User: How does this starting nanobody sit on its target, a bacterial BppU N-terminal domain-containing protein?

Target: MLKFTIKRGDTSPALRFALLPDSVSLAGAAVRFQMRARGGDTLIDRPADIQNLFEPAVVAHLWAQGDTETTGRYEAEFRVTYLDGSTETFPNLGFIEVFVTEDVPGLSG

Starting nanobody: QLQLVESGGGLVQAGGSMRLSCAASRNIDNYAMGWHRQAPGKQRELVAKILVLRIDYADSVKGRFTISRDNTKNTVYLQMNSLKVEDTAVYYCAAFHYFSVEKYWGQGTQVTVSS

Predicted starting complex, target first:
Amino acid sequence: MLKFTIKRGDTSPALRFALLPDSVSLAGAAVRFQMRARGGDTLIDRPADIQNLFEPAVVAHLWAQGDTETTGRYEAEFRVTYLDGSTETFPNLGFIEVFVTEDVPGLSG
Amino acid sequence: QLQLVESGGGLVQAGGSMRLSCAASRNIDNYAMGWHRQAPGKQRELVAKILVLRIDYADSVKGRFTISRDNTKNTVYLQMNSLKVEDTAVYYCAAFHYFSVEKYWGQGTQVTVSS
Repeated sequence: MLKFTIKRGDTSPALRFALLPDSVSLAGAAVRFQMRARGGDTLIDRPADIQNLFEPAVVAHLWAQGDTETTGRYEAEFRVTYLDGSTETFPNLGFIEVFVTEDVPGLSG
Repeated sequence: QLQLVESGGGLVQAGGSMRLSCAASRNIDNYAMGWHRQAPGKQRELVAKILVLRIDYADSVKGRFTISRDNTKNTVYLQMNSLKVEDTAVYYCAAFHYFSVEKYWGQGTQVTVSS
């Protein structure tokens, strides 16, 4: 299971993610980032930033204000719609597990 | 910095078997892991890659080579069976971090297959 961690309230670092295998190409493609609380409804569904088209394809979610305000465990995916209209979800099986964690103990509040 | 150390290479007769190991200096959960090889006078080529949920092999090794990983030991293996002279190469362990998009290489281990 792939794991990404960010502190509550932070908007950096972006969730940058490589789409493997290296044969993946995003030329002419659209990409969305989707994230939900474990077992819940989708909380984020927005266009992803395309940072590299291929070898490897690289995408990112740029955190907006409010995206990381609630601590917990979340499940995230990138959904690609290719030029020919076909779709693919990354990772192909499972999820990116996103942990939104508290600040330093004793200073949070 | 992730450090990768290969072991298990050497001299083997054609038709024989050999197992390579790659020890990583830290946890490899967020990495795609792989083996590449470079024969004399040729470009480095992918041999096998193990993603979180997927394994890919070069056509020339399918059915003969098996990649596996033990994340509790931070180790990746390449089992090579039915070895051919054309498998002679330096074999490199590689790691690719999904989030930082950084690549790491080992120093390589020589495999020599004699006829």

Expert: Its CDR3 loop lays Phe96, Tyr98, Phe99 and Val101 across a largely hydrophobic surface that includes target Leu2, Phe17 and Leu20. CDR2 meets target Leu2, Leu20, Pro21, Asp22 and Leu93, while Asn30 in CDR1 hydrogen-bonds to the backbone of target Lys3. Numbering is sequential along each chain, not an antibody scheme. All structures and outcomes here are computed predictions, not measurements.

User: Binder Leu51 rests on target Leu20, and Leu53 on target Leu93. Is Leu51→Ile + Leu53→Ile predicted to bind more strongly?

Expert: No, it appears comparable, so the starting design remains the parent, the best design so far. Both contacts persist and Ile51 adds target Pro21, but binder Lys49 loses its salt bridge to target Asp22, and Val52 leaves target Leu2. The changes may offset each other.

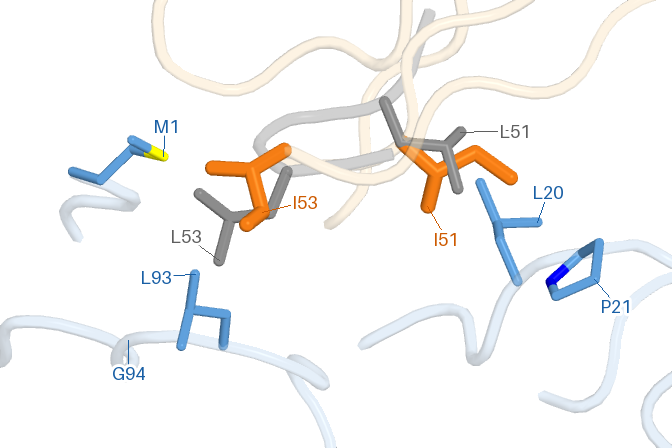
Leu51→Ile + Leu53→Ile near target Leu20, Pro21 and Leu93, with old side chains gray, new ones orange and target residues blue. Here and below, any dashes link polar atoms that lie close in one sampled model; a bond that most other predictions lack is treated as absent in the text.

User: Binder Leu53 touches target Leu93, and Phe99 nestles among target Leu2, Lys3, Phe4, Leu15, Phe17 and Ile96. Does Leu53→Tyr + Phe99→Tyr retain less affinity than the parent?

Expert: Yes, it is predicted to retain less. Tyr53 adds target Pro91. Tyr99 hydrogen-bonds to the target's Lys3 backbone but loses Leu2 and Ile96. A hydroxyl may suit this greasy pocket poorly, though either swap could be responsible.

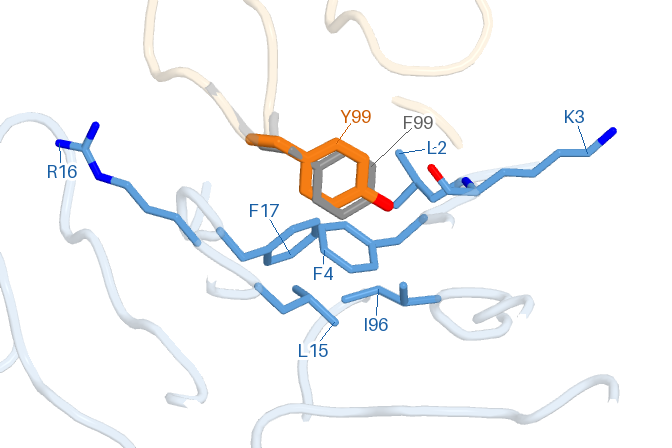
Phe99→Tyr among target Leu2, Lys3, Phe4 and Ile96.

User: Binder Arg54 leans on target Pro21, and Phe99 fills that pocket. Is Arg54→Tyr + Phe99→Tyr predicted to be the better binder?

Expert: No, it is predicted to be far worse. No reliable binding pose emerges, so contacts cannot explain the drop.

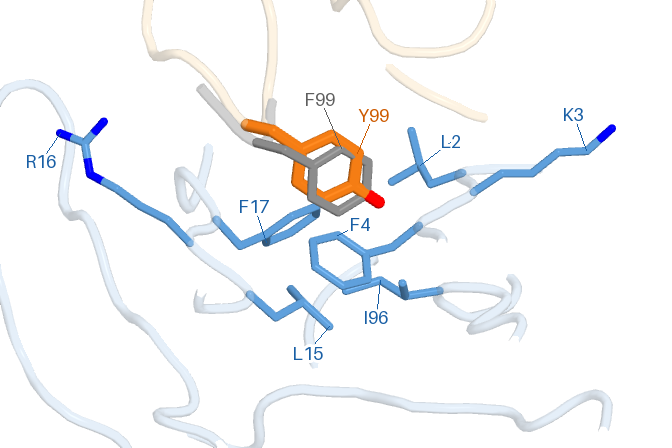
Phe99→Tyr beside target Phe4, Leu15 and Phe17.

User: Binder Ser100 only grazes target Arg16. With Ser100→Thr, does the binder hold on any differently?

Expert: Not really; the predicted hold is the same. Thr100 also just brushes Arg16, so its extra methyl probably has little to pack against. Binder Lys49 again loses its salt bridge without evident cost.

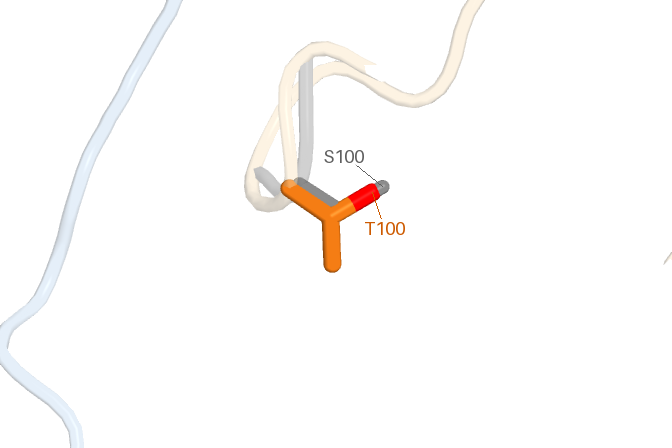
Ser100→Thr, with no target residue close enough to draw.

User: Binder Val52 touches target Leu2. Is Val52→Leu predicted to bind more strongly?

Expert: Yes, predicted binding is stronger, and this becomes the parent. Leu52 still meets target Leu2, and its longer side chain may fill the space there more snugly.

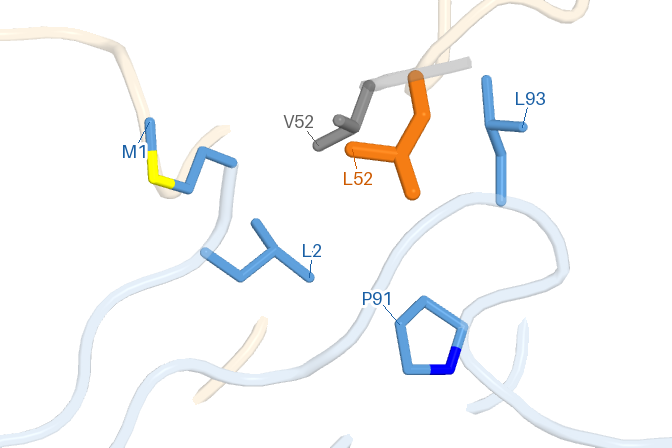
Val52→Leu near target Met1, Leu2, Pro91 and Leu93.

User: Binder Tyr98 lies against target Leu2, Phe17 and Leu20, with a backbone hydrogen bond to target Ala18, while Ser100 skims target Arg16. Does Tyr98→Thr + Ser100→Phe retain less affinity?

Expert: Yes, far less is predicted. Thr98 keeps Phe17 and the backbone bond but loses both leucines, while Phe100 stays peripheral. Losing the ring at 98 plausibly leaves a gap, and new CDR2 contacts with target Met1, Leu2 and Pro21 do not compensate.

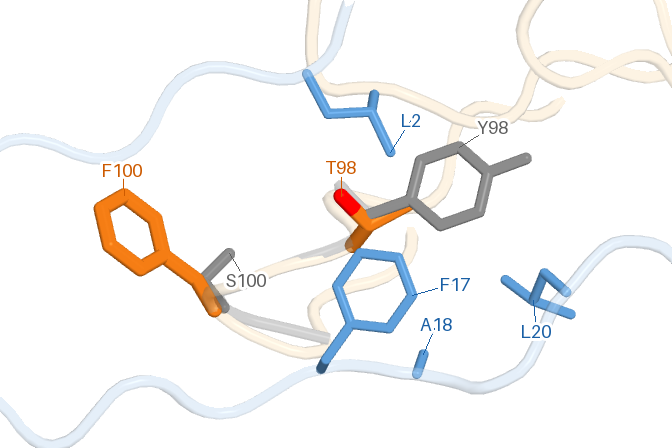
Tyr98→Thr + Ser100→Phe with target Leu2, Phe17, Ala18 and Leu20.

User: Binder Asn30 hydrogen-bonds to the target's Lys3 backbone. Is Asn30→Trp predicted to be the better binder?

Expert: No, it is predicted to be much worse, with no dependable pose. A bulky indole probably cannot reproduce the small amide's close approach to the backbone.

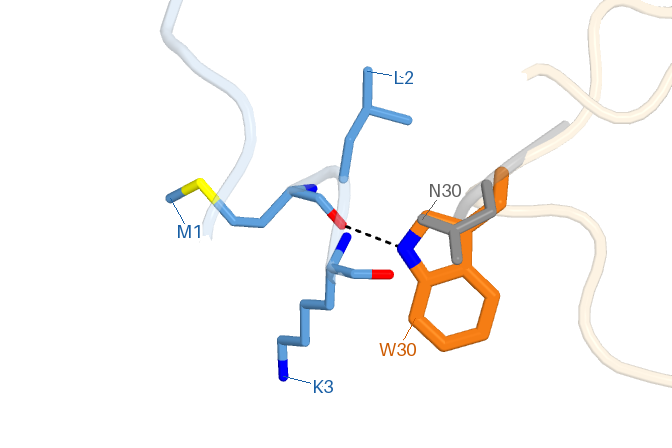
Asn30→Trp beside target Met1, Leu2 and Lys3.

User: Binder Phe96 covers target Ala18, Leu20 and Pro56, and Val101 meets target Arg16 and Val58. Does Phe96→Trp + Val101→Ala change the hold?

Expert: Yes, the modelled hold weakens sharply, and the binder's placement becomes uncertain. Tryptophan might crowd its site or alanine might leave a hollow; this trial cannot separate them.

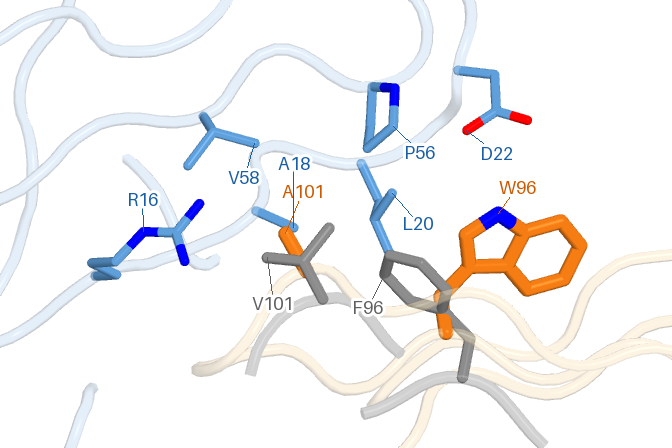
Phe96→Trp + Val101→Ala with target Arg16, Ala18, Leu20, Pro56 and Val58.

User: Binder Ile55 and Asp56 make no consistent target contact. Is Ile55→Pro + Asp56→Tyr predicted to bind more strongly?

Expert: Yes, stronger binding is predicted, and both swaps join Leu52 in the parent. Neither new residue steadily touches the target here, so contacts do not explain the gain. The pair may influence CDR2's shape.

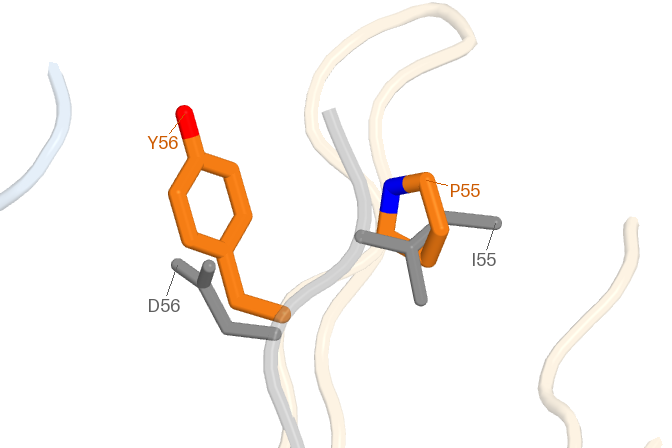
Ile55→Pro + Asp56→Tyr, with no target residue near enough to show.

User: Binder Asn30 bonds to target Lys3, and Tyr98 spans target Leu2, Phe17 and Leu20. Does Asn30→Asp + Tyr98→Ile retain less affinity?

Expert: Yes, computed affinity falls steeply, and no trustworthy pose remains. The added charge, the missing ring or both could be the cause.

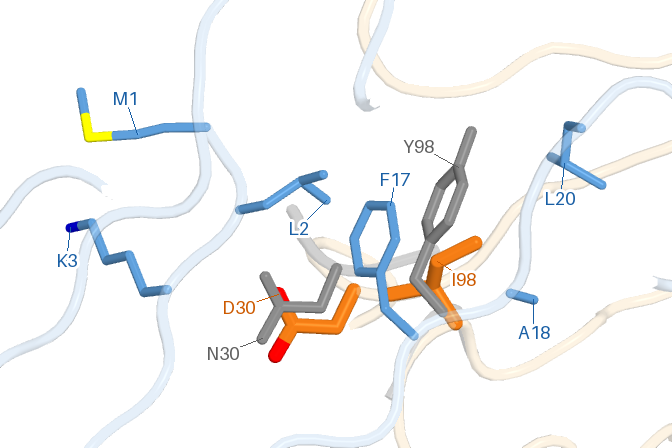
Asn30→Asp + Tyr98→Ile near target Leu2, Lys3, Phe17 and Leu20.

User: Binder Leu51 now contacts target Leu20 and Pro21, and Asn30 has its Lys3 bond. Is Asn30→Asp + Leu51→Pro predicted to be better?

Expert: No, it is predicted to be far worse. Asp30 keeps the hydrogen bond, but Pro51 has no lasting target contact. Proline may remove useful packing or distort the loop, though the charge at 30 could also hurt.

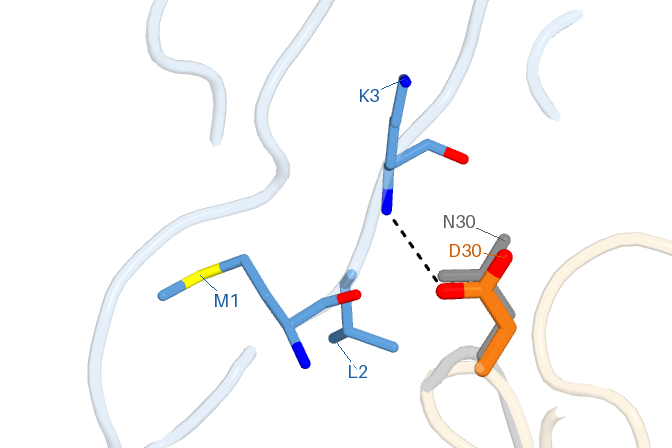
Asn30→Asp beside target Met1, Leu2 and Lys3.

User: In this parent, binder Lys49 only brushes target Pro21 and Asp22. With Lys49→Tyr, does the binder hold on differently?

Expert: Yes, it is expected to lose much of its hold. Tyr49 makes no regular target contact. Losing so light a touch hardly explains the drop; perhaps the ring disturbs the neighboring binder loops.

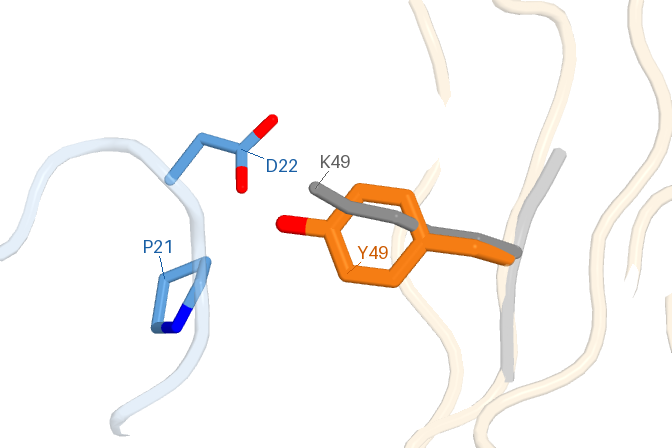
Lys49→Tyr near target Pro21 and Asp22.

User: Binder Asn30 still bonds to target Lys3, and Tyr98 covers target Leu2, Phe17 and Leu20. Does Asn30→Trp + Tyr98→Phe retain less affinity?

Expert: Yes, much less by prediction, and the pose is unresolved. Trp30 alone has a similar effect in an earlier parent, so this says little about Phe98.

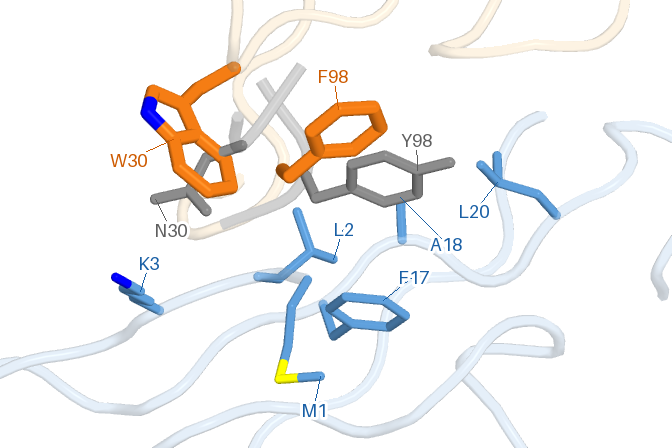
Asn30→Trp + Tyr98→Phe with target Leu2, Lys3, Phe17 and Leu20.

User: Binder Leu51 sits on target Leu20 and Pro21, and Ser100 grazes target Arg16. Is Leu51→Ile + Ser100→Thr predicted to be the better binder?

Expert: No, it is predicted to be comparable, and the parent stays. Both positions keep their contacts, and binder Leu52 adds target Pro91. These conservative swaps seem to preserve the fit.

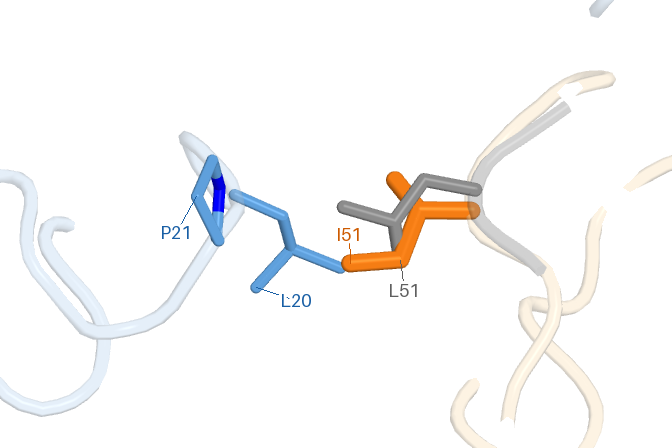
Leu51→Ile beside target Leu20 and Pro21.

User: Binder Lys103 has no stable target contact. Does Lys103→Arg alter the hold?

Expert: Not really; the computed hold is about the same, so Lys103 stays. Arginine keeps the positive charge and likewise finds no steady partner on the target.

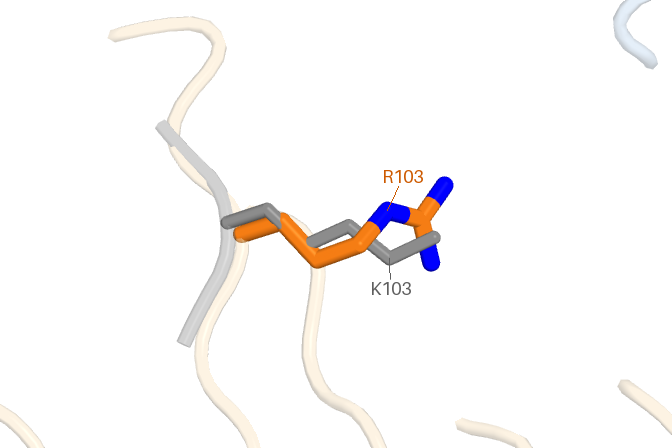
Lys103→Arg, with no target residue within drawing range.

User: Binder Leu51 touches target Leu20 and Pro21, and Tyr98 touches target Leu2, Phe17 and Leu20. Is Leu51→Ile + Tyr98→Phe predicted to bind more strongly?

Expert: Yes, predicted binding improves, and both swaps enter the parent. Those contacts all persist, as does the backbone bond to target Ala18. Phenylalanine may suit this nonpolar patch by keeping the ring without the hydroxyl. Ile51 appears in earlier neutral pairs, which hints at Phe98, but neither swap is tested alone.

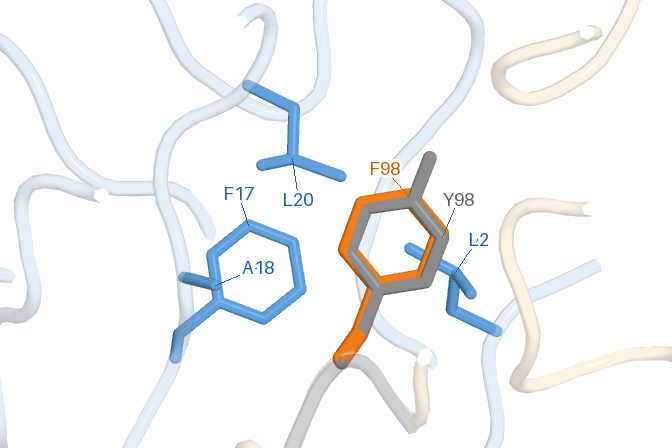
Tyr98→Phe among target Leu2, Phe17, Ala18 and Leu20.

User: Binder Leu52 now lies against target Leu2 and Leu93. Does Leu52→Phe retain less affinity?

Expert: Yes, it is predicted to retain far less. Phe52 keeps both partners and adds target Pro91, so the contacts do not explain it. With leucine beating both valine and phenylalanine, the site may favor intermediate size or a flexible shape.

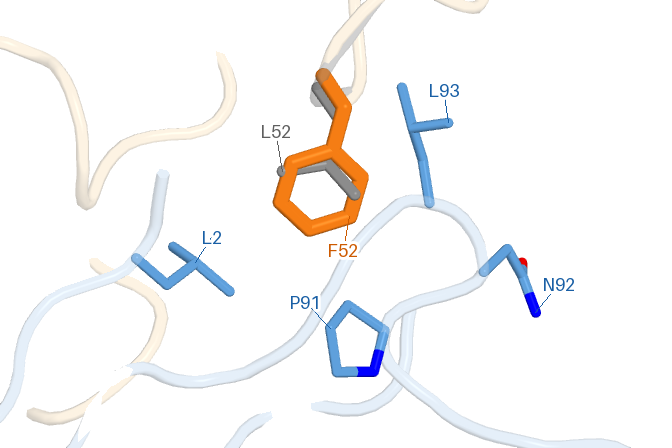
Leu52→Phe near target Leu2, Pro91 and Leu93.

User: Binder Asp29 lightly touches target Met1, Leu2 and Lys3, and Phe99 occupies the pocket around target Phe4 and Phe17. Is Asp29→Ser + Phe99→Tyr predicted to be better?

Expert: No, it is predicted to be much worse, without a convincing pose. Every variant carrying Tyr99 loses ground, which casts suspicion on the hydroxyl, although each has a second swap.

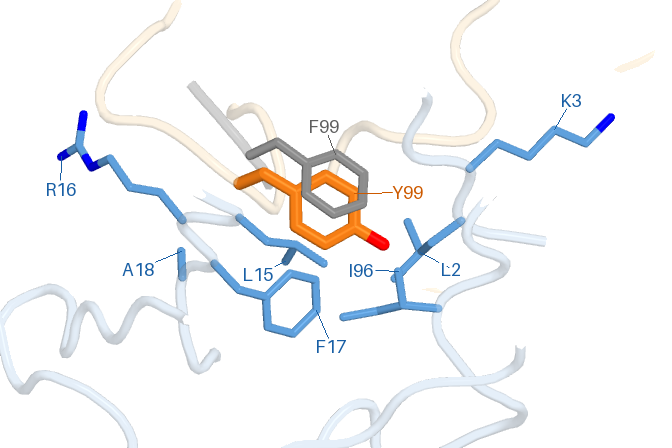
Phe99→Tyr, with the variant laid onto the parent's pose, near target Leu2, Leu15, Phe17 and Ile96.

User: Binder Ile51 meets target Leu20 and Pro21, and Leu53 meets target Leu93. With Ile51→Thr + Leu53→Tyr, is the hold any different?

Expert: Yes, the predicted hold is far weaker. Thr51 keeps only Leu20. Tyr53 stays on Leu93, but binder Leu52 loses that contact, and the return of the Lys49 salt bridge does not make up the loss. Poorer hydrophobic packing across CDR2 is a plausible cause.

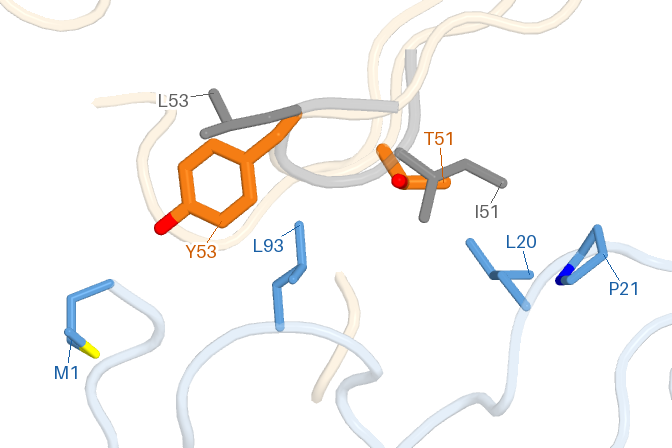
Ile51→Thr + Leu53→Tyr near target Leu20, Pro21 and Leu93.

User: Which design comes out best overall?

Expert: The one carrying Leu51→Ile + Val52→Leu + Ile55→Pro + Asp56→Tyr + Tyr98→Phe. It is predicted to bind far better than the start, with a confidently modelled interface in which Tyr56 now reaches target Pro21.

Final nanobody: QLQLVESGGGLVQAGGSMRLSCAASRNIDNYAMGWHRQAPGKQRELVAKIILLRPYYADSVKGRFTISRDNTKNTVYLQMNSLKVEDTAVYYCAAFHFFSVEKYWGQGTQVTVSS

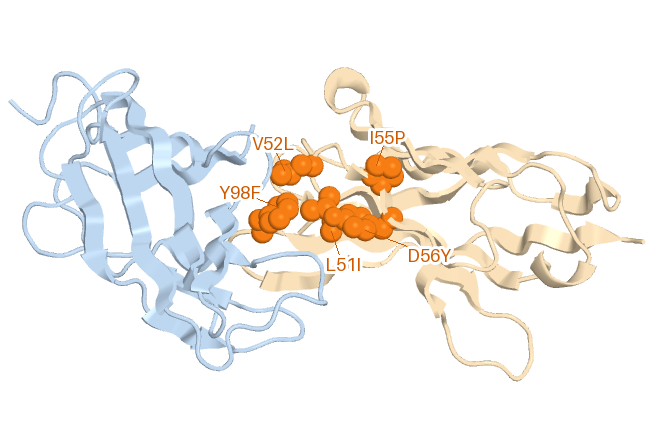
The final complex, with the target pale blue, the binder pale orange and side chains that differ from the start as orange spheres.

User: What does this target want from a binder?

Expert: The predictions favor closely fitted hydrophobic side chains. In CDR3, that means Phe96 over target Ala18, Leu20 and Pro56; Phe98 over target Leu2, Phe17 and Leu20; Phe99 in the pocket by target Phe4, Leu15 and Ile96; and Val101 against target Arg16 and Val58. Hydrogen bonds from binder Asn30 and the backbone at 98 engage the target backbone at Lys3 and Ala18.

In CDR2, they favor aliphatic residues: Ile51 on target Leu20 and Pro21, Leu52 on target Leu2 and Leu93, and Leu53 on target Leu93. Pro55 and Tyr56 help as a pair. The salt bridge to target Asp22 seems dispensable, and conservative swaps at binder positions 100 and 103 change little.

The predictions argue directly against Trp30, Tyr49 and Phe52 in the binder. From paired swaps only, they also discourage Asp30, Pro51, Thr51, Tyr53, Tyr99, Trp96 with Ala101, and removing the ring at 98. Fit appears to matter more than added bulk or extra contacts.